Mutations in a minibinder against chloramphenicol phosphotransferase

A lone histidine sits in a loop amid the helices that make up this site on chloramphenicol phosphotransferase, an actinomycete enzyme that inactivates the antibiotic by phosphorylating it. Facing the site are the two helices of a 63-residue minibinder. Nothing here has been measured at the bench: every structure and outcome is a computed prediction.

Target sequence: MVTQVIVLNGGSSSGKSGIVRCLQAVLPDPWLAIGVDTLVDAMPAAMRASDAGITFAPDGGVSVGPAFGALQAAWMEGVAAMVRAGARVIVDDVFLGGGGSQQRWRGPLGGLGVLWVGVRCDREVAAGREVARGDRVPGMAAAQAELVHQGVAYDLEVDTTHTESLACARAIAAHLA

Starting binder: MTEEEDKIRYAERFVLYKAQLRELDRLVAAGDLDNYAVLSEEAWATFEEIFGIQKRFEERAKQ

Here is the predicted structure of the unmutated complex.
């Protein structure tokens, strides 16, 4: 089975975006980068402060409601449609529901060659990266570091605690070969 | 190192780190992976220093 979709799951500030860019550079064919942050940014601003949408708690917790879920489901179908049309896609996602989030992807991606990649980072290191970047709600990295991996089945895991993005991307690319 | 020295150093290292991250983005977009790898190691060292200072701020806040 030829891999058509690479799904990266990891918490906020785990280094996924760096890995995505390095993957696009090292892989011989063009891969689209499609991230859940793009979905959130595409939504009406009012949904970011709505119980039906997406809520960012002061402690770094993130919760999603039914309107967000419906748009996310449509987004997942859209990604799958791109792949069935011949695109190669790297999905940058945060599985807030752990294995449940993975299951929501399995339906739309059915019959496609999917590589499931876990991007792990030590909780304190991820939190430190969050602070150093200064562009995120504090506490998200700490809240998500372990949560997003619960119940998820991966084909490959990479750990960004002490390994830079290019090395992680090369490990992923080698797994495809 | 004193709290005031840490604040000054933190500000300097933070500015450098952000510049390193921007240059990493440029290098990978240009396909310059050899220089990307070199700069990644430098950026990691910069982050480690920032992380160490953050930990000292947290330690002082407990006192």
């Amino acid at each position: 089975m030829v891999t058509q979709v690479i799904v990266l799951n990891g918490g906020s500030s785990s280094g996924k975006s760096g890995i995505v860019r390095c993957l696009q550079a090292v892989l011989p064919d063009p891969w689209l980068a499609i991230g859940v942050d793009t979905l959130v940014d595409a939504m009406p601003a009012a949904m970011r402060a709505s119980d039906a949408g997406i809520t960012f708690a002061p402690d770094g917790g993130v919760s999603v409601g039914p309107a967000f879920g419906a748009l996310q489901a449509a987004w997942m179908e859209g990604v799958a449609a791109m792949v069935r049309a011949g695109a190669r896609v790297i999905v940058d996602d945060v599985f807030l529901g752990g294995g449940g989030s993975q299951q929501r992807w399995r339906g739309p991606l059915g019959g496609l060659g999917v590589l499931w990649v876990g991007v792990r980072c030590d909780r304190e290191v991820a939190a430190g990266r969050e602070v150093a970047r200064g562009d995120r709600v504090p506490g998200m990295a700490a809240a998500q570091a372990e949560l997003v991996h619960q119940g998820v089945a991966y084909d490959l895991e990479v750990d960004t605690t002490h390994t830079e993005s290019l090395a992680c991307a090369r490990a992923i690319a080698a797994h495809l070969a | 190192m004193t709290e005031e020295e840490d604040k000054i150093r933190y500000a300097e290292r933070f500015v450098l780190y952000k510049a390193q991250l921007r240059e990493l983005d440029r290098l990978v977009a240009a396909g310059d992976l050899d220089n990307y790898a070199v700069l990644s190691e430098e950026a990691w060292a910069t982050f480690e220093e920032i992380f160490g200072i953050q930990k000292r701020f947290e330690e002082r806040a407990k006192q």

Each trial mutates the current lead, the best design so far, and its mutations are carried forward only if the variant scores above that design.

1. Val28, in the binder's first helix, rests against the target's Arg21 and Cys22. What happens on mutating Val28 to Lys? The variant scores below the starting design. It cannot be placed reliably on the target, plausibly because a long, positive side chain now sits beside an arginine, where a compact nonpolar one fitted.

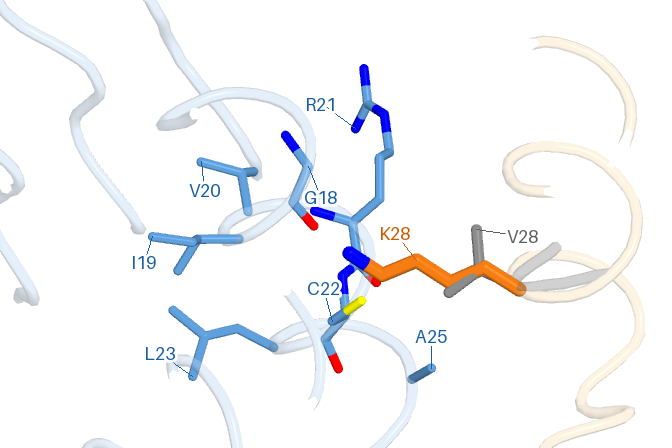
Val28 to Lys, laid onto the earlier pose, with the old side chain gray, the new one orange, and target residues including Arg21 and Cys22 blue. Dashes in these pictures mark polar contacts in a single prediction; only those that persist from model to model count as bonds in the text.

2. In the binder's second helix, Leu33 touches target Ala25 and Leu166, while Tyr36 touches target Cys22 and Leu166. How do Leu33 to Lys and Tyr36 to Leu fare together? They score below the current lead, and the binder's position becomes uncertain. A largely nonpolar patch may suffer from the added charge, the missing ring, or both.

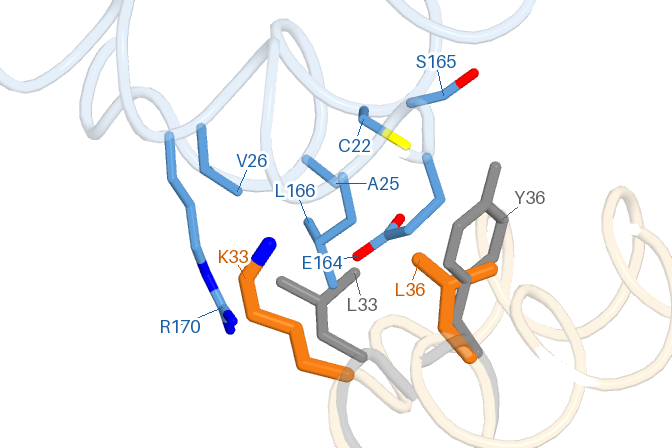
Leu33 to Lys and Tyr36 to Leu, laid onto the earlier pose near target Cys22, Ala25 and Leu166.

3. Lys18, in the binder's first helix, hydrogen bonds to the backbone of target Arg133. What does Lys18 to Asn do? It scores far above the starting design and becomes the current lead. Asn18 bonds to the backbone of target Ala132 instead, while binder Phe47 gains contact with that alanine and binder Gln54 settles against target Gly128, bonding to its backbone. The shorter side chain may let both binder helices sit closer to the target.

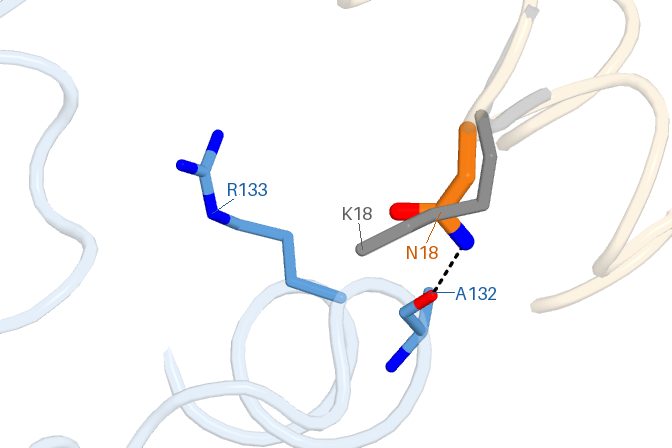
Lys18 to Asn beside target Ala132 and Arg133.

4. Along the binder's second helix, Trp44 lies against target Arg129, Thr161, His162 and Thr163, and Gln54 meets target Gly128 and Val131. What comes of Trp44 to Phe with Gln54 to Ile? The pair scores far below the current lead. The binder shifts, putting Phe44 on target Met140, Ala143 and Gln144, and Ile54 on target Leu96 and Gly97. Either the smaller ring or the loss of glutamine's hydrogen bond could be responsible.

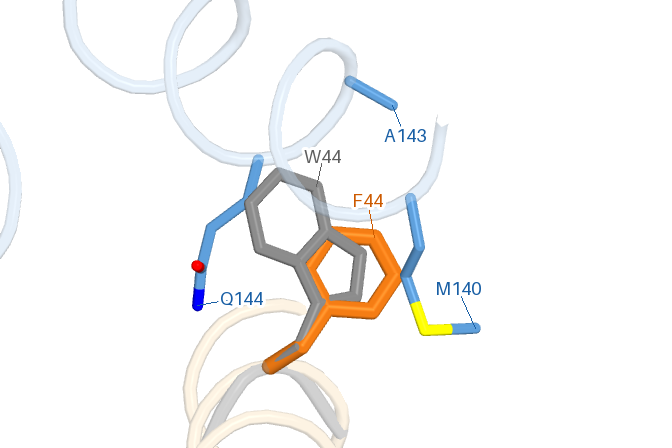
Trp44 to Phe, with the old binder laid onto the new pose near target Met140, Ala143 and Gln144.

5. What about Trp44 to Leu alone, replacing the binder's large ring against target Arg129 and the His162 loop? This scores far below the current lead, with no dependable placement on the target. Leucine keeps the nonpolar character, so its short, branched shape may simply fail to reach along the loop.

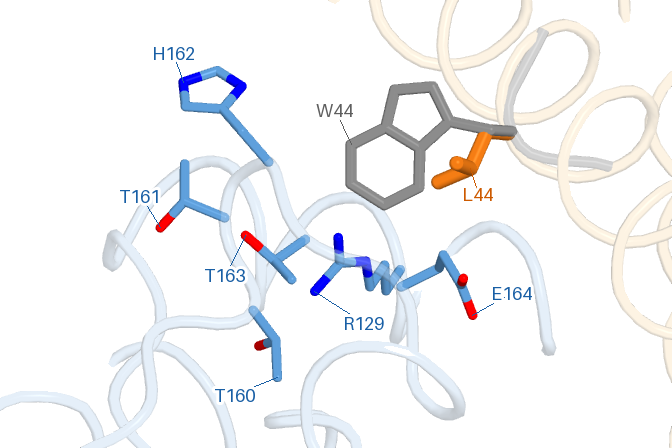
Trp44 to Leu, laid onto the earlier pose beside target Arg129 and the loop from Thr160 to Glu164.

6. Ser40, in the binder's second helix, only grazes target Glu164. How does Ser40 to Glu turn out? It scores above the current lead and is kept. Glu40 lies against target Glu164 and Ser165 and hydrogen bonds to the backbone of Ser165 and Leu166. These last residues begin a target helix, where exposed backbone NH groups suit a carboxylate, which probably outweighs repulsion from the nearby acid.

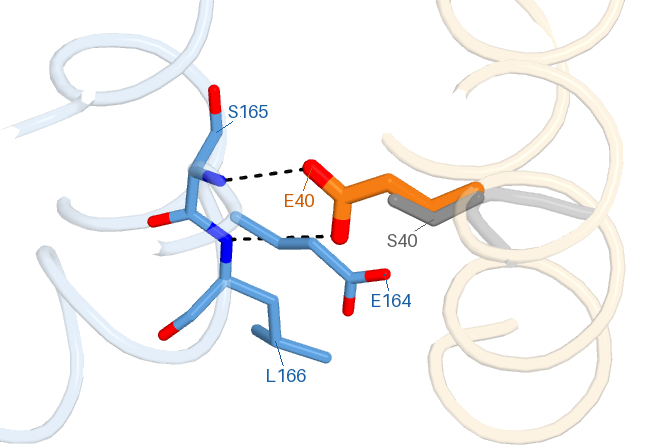
Ser40 to Glu beside target Glu164, Ser165 and Leu166.

7. Binder Glu40 now bonds to the start of that helix while sitting near the like charge of target Glu164. Where does Glu40 to Ala leave the design? Far below the current lead. Ala40 still touches Glu164, but the hydrogen bonds vanish and binder Trp44 loses contact with target Thr163 and Glu164. Removing the repulsion apparently does not repay the loss of the anchor.

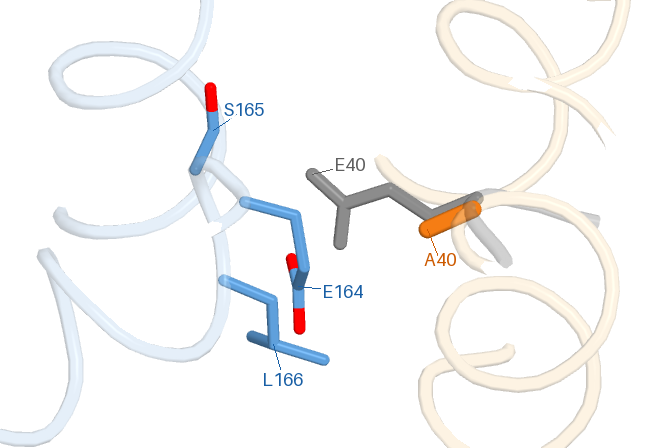
Glu40 to Ala beside target Glu164, Ser165 and Leu166.

8. Leu21, in the binder's first helix, leans on target Arg133. What should we expect from Leu21 to Glu? The score falls far below that of the current lead. Glu21 finds no lasting partner, and binder Gln54 no longer packs against target Gly128. Leucine probably covers the nonpolar stretch of the arginine, and an opposite charge does not guarantee a salt bridge.

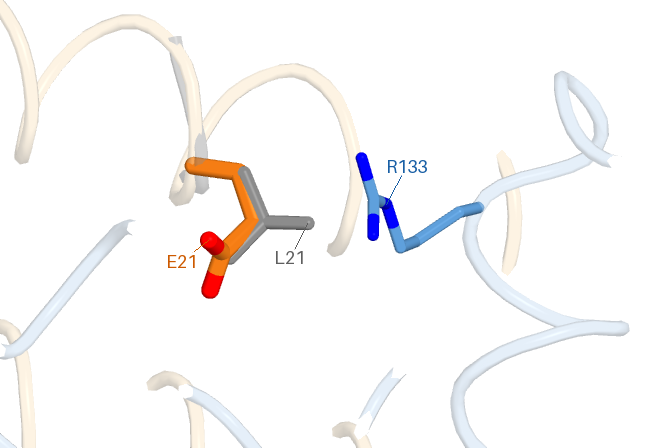
Leu21 to Glu beside target Arg133.

9. Glu48, in the binder's second helix, has no persistent contact with the target. Does Glu48 to Tyr change the standing? It scores about level with the current lead and is not kept. Tyr48 does reach target Val125 and hydrogen bonds to the backbone of target Thr161, so the contacts alone do not explain the lack of gain.

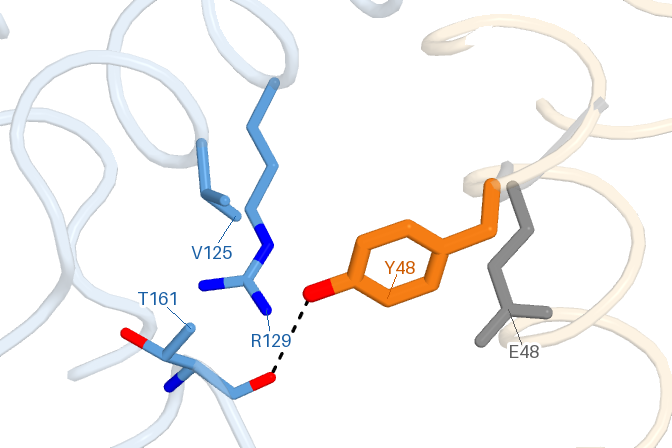
Glu48 to Tyr beside target Val125, Arg129 and Thr161.

10. Binder Leu33 nestles against target Ala25 and Leu166. How does that spot take Leu33 to Phe? The variant scores far below the current lead, and no convincing arrangement of the complex emerges. Both side chains are hydrophobic, which suggests that the rigid ring is too large or poorly shaped for the space.

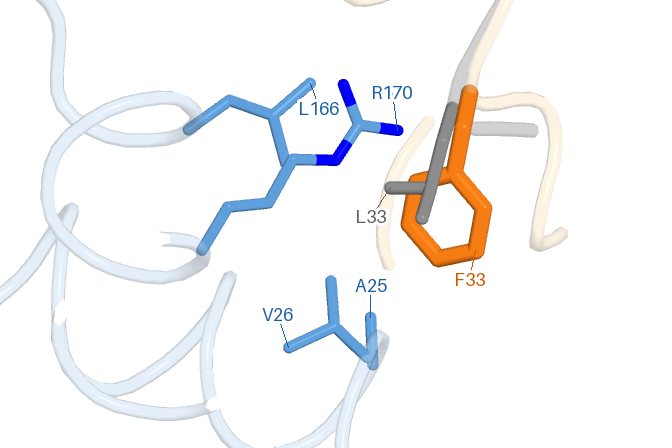
Leu33 to Phe, laid onto the earlier pose near target Ala25, Val26, Leu166 and Arg170.

11. Binder Glu40 bonds to the backbone of target Ser165 and Leu166, and Phe51, further along the second helix, covers target Glu124, Val125 and Gly128. What follows from Glu40 to Gln with Phe51 to Val? Together they score far below the current lead, leaving the binding mode uncertain. A neutral amide may hold the backbone less well and valine offers less surface, but this trial cannot separate the effects.

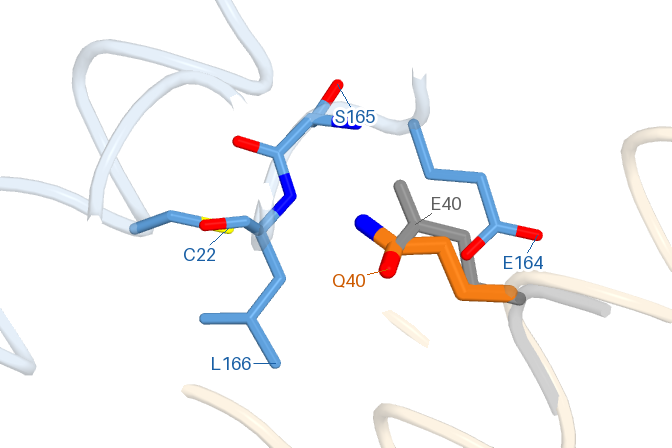
Glu40 to Gln, laid onto the earlier pose near target Cys22, Glu164, Ser165 and Leu166.

12. What if the binder's charge beside target Glu164, Ser165 and Leu166 is reversed, with Glu40 to Lys? The result is a score far below the current lead's, and the binder has no reliable position. Lysine could in principle pair with Glu164, but it cannot accept hydrogen bonds from backbone NH groups, which appears to matter more.

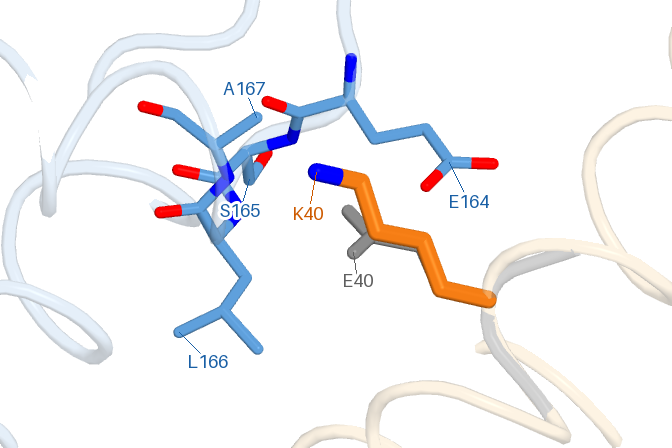
Glu40 to Lys, laid onto the earlier pose near target Glu164, Ser165 and Leu166.

13. Binder Phe51 lies across target Glu124, Val125 and Gly128. What difference does the added hydroxyl of Phe51 to Tyr make? The design scores far below the current lead and cannot be docked with confidence. The ring may fit so closely that a hydroxyl lacks either room or a bonding partner.

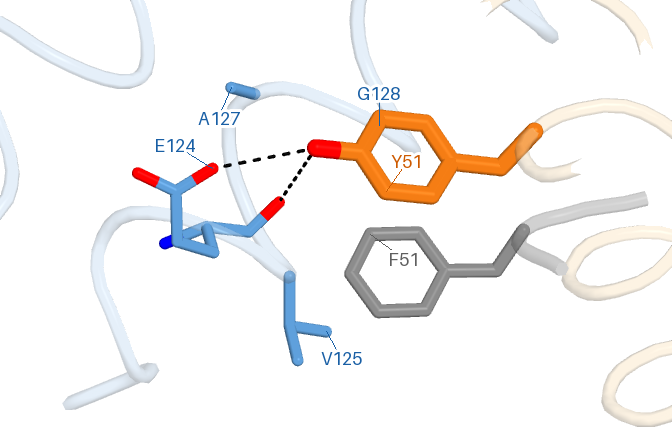
Phe51 to Tyr beside target Glu124, Val125, Ala127 and Gly128.

14. In the binder's second helix, Glu41 just brushes target Glu164, and Trp44 spans the target loop from Thr161 to Glu164. How do Glu41 to Arg and Trp44 to Met perform? They score above the current lead, and both are carried forward. Met44 follows target His162, Thr163 and Glu164, while Arg41 remains peripheral. Binder Asp25 gains a salt bridge to target Arg21, and binder Glu40 adds a hydrogen bond to target Ser165 and no longer crowds the charge of Glu164. Flexible methionine may mould to the loop, and arginine may offset the local negative charge, but neither is tested alone.

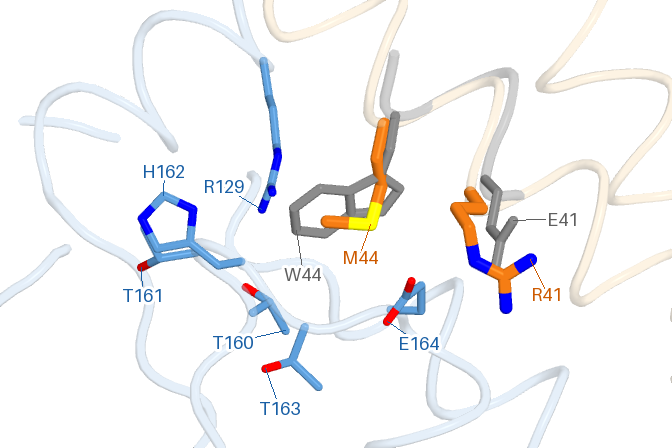
Glu41 to Arg and Trp44 to Met beside target Arg129 and the loop from Thr160 to Glu164.

15. With binder Leu33 on target Ala25 and Leu166, and binder Met44 on the target's His162 loop, what is the effect of Leu33 to Arg plus Met44 to Arg? This variant scores far below the current lead and yields no trustworthy pose. Each mutation puts a bulky charge where a nonpolar side chain was packed, so either could be the cause.

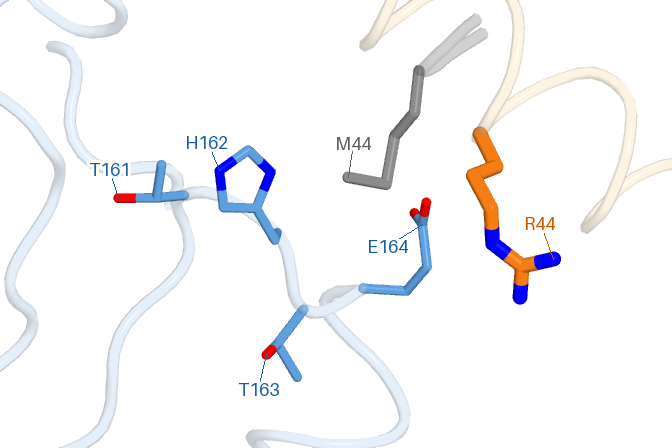
Met44 to Arg beside target Thr161, His162, Thr163 and Glu164.

16. Binder Glu48 still lacks a steady partner on the target. How does Glu48 to Tyr fare in a binder carrying Arg41 and Met44? It scores above the current lead and takes its place. Tyr48 again touches target Val125 and bonds to the Thr161 backbone, but now also packs against and hydrogen bonds to target His162, although binder Asp25 loses its salt bridge. Replacing the bulky tryptophan one helical turn away may have opened access to the histidine.

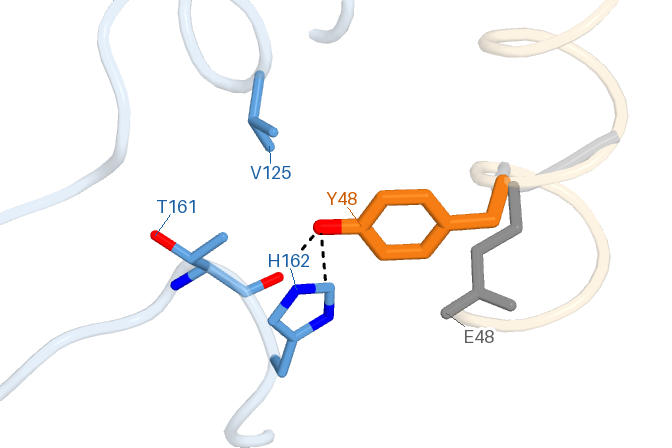
Glu48 to Tyr beside target Val125, Thr161 and His162.

17. Tyr10, in the binder's first helix, makes glancing contact with target Val131 and Ala132. What does Tyr10 to Trp bring? It scores roughly even with the current lead, so tyrosine stays. Trp10 only skims Val131, suggesting that this position lies at the rim. Binder Gln54 also loses its hold on target Gly128, at no evident cost.

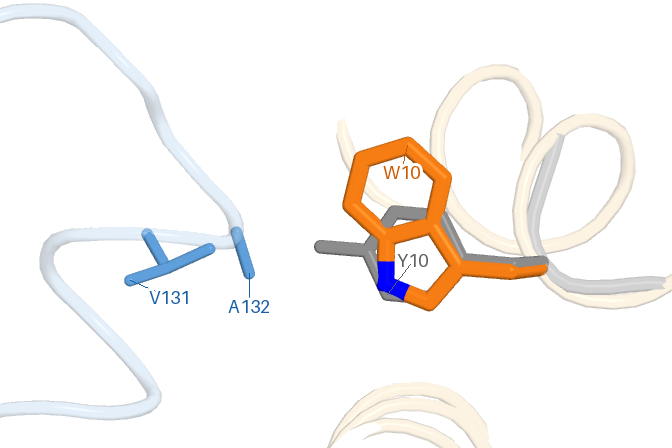
Tyr10 to Trp beside target Val131 and Ala132.

The best design overall comes from trial 16. It carries Lys18 to Asn, Ser40 to Glu, Glu41 to Arg, Trp44 to Met and Glu48 to Tyr, scores far above the start, and has a confidently predicted interface.

Final binder: MTEEEDKIRYAERFVLYNAQLRELDRLVAAGDLDNYAVLEREAMATFYEIFGIQKRFEERAKQ

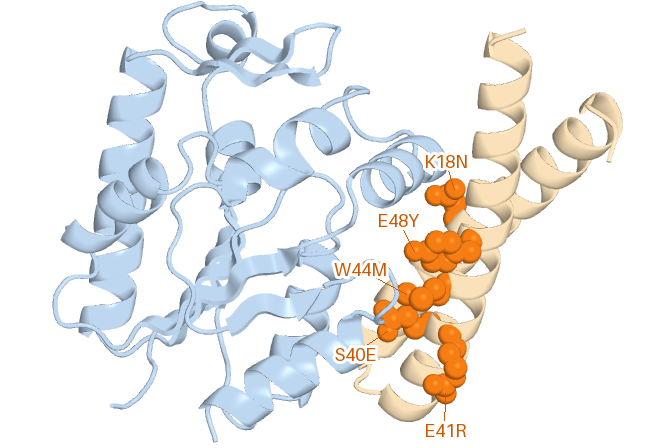
The whole final complex, with the target pale blue, the binder pale orange, and side chains that differ from the start as orange spheres.

What, then, does this target want from a binder? The predictions favor polar side chains that engage its backbone: binder Asn18 at target Ala132, and the carboxylate of binder Glu40 at target Ser165 and Leu166. At the target's His162 loop they favor a flexible Met44, seen only alongside Arg41, and in that setting a Tyr48 that reaches the histidine.

Around these anchors, the predictions favor close hydrophobic packing: binder Leu21 on target Arg133, binder Val28, Leu33 and Tyr36 over the target's Cys22, Ala25 and Leu166 patch, and binder Phe47 and Phe51 across target Val125 and Gly128. In the binder, they disfavor glutamate at 21, lysine at 28, phenylalanine at 33, alanine or lysine at 40, leucine at 44 and tyrosine at 51. Positive charge at 33 also looks unpromising, though it appears only in paired mutations.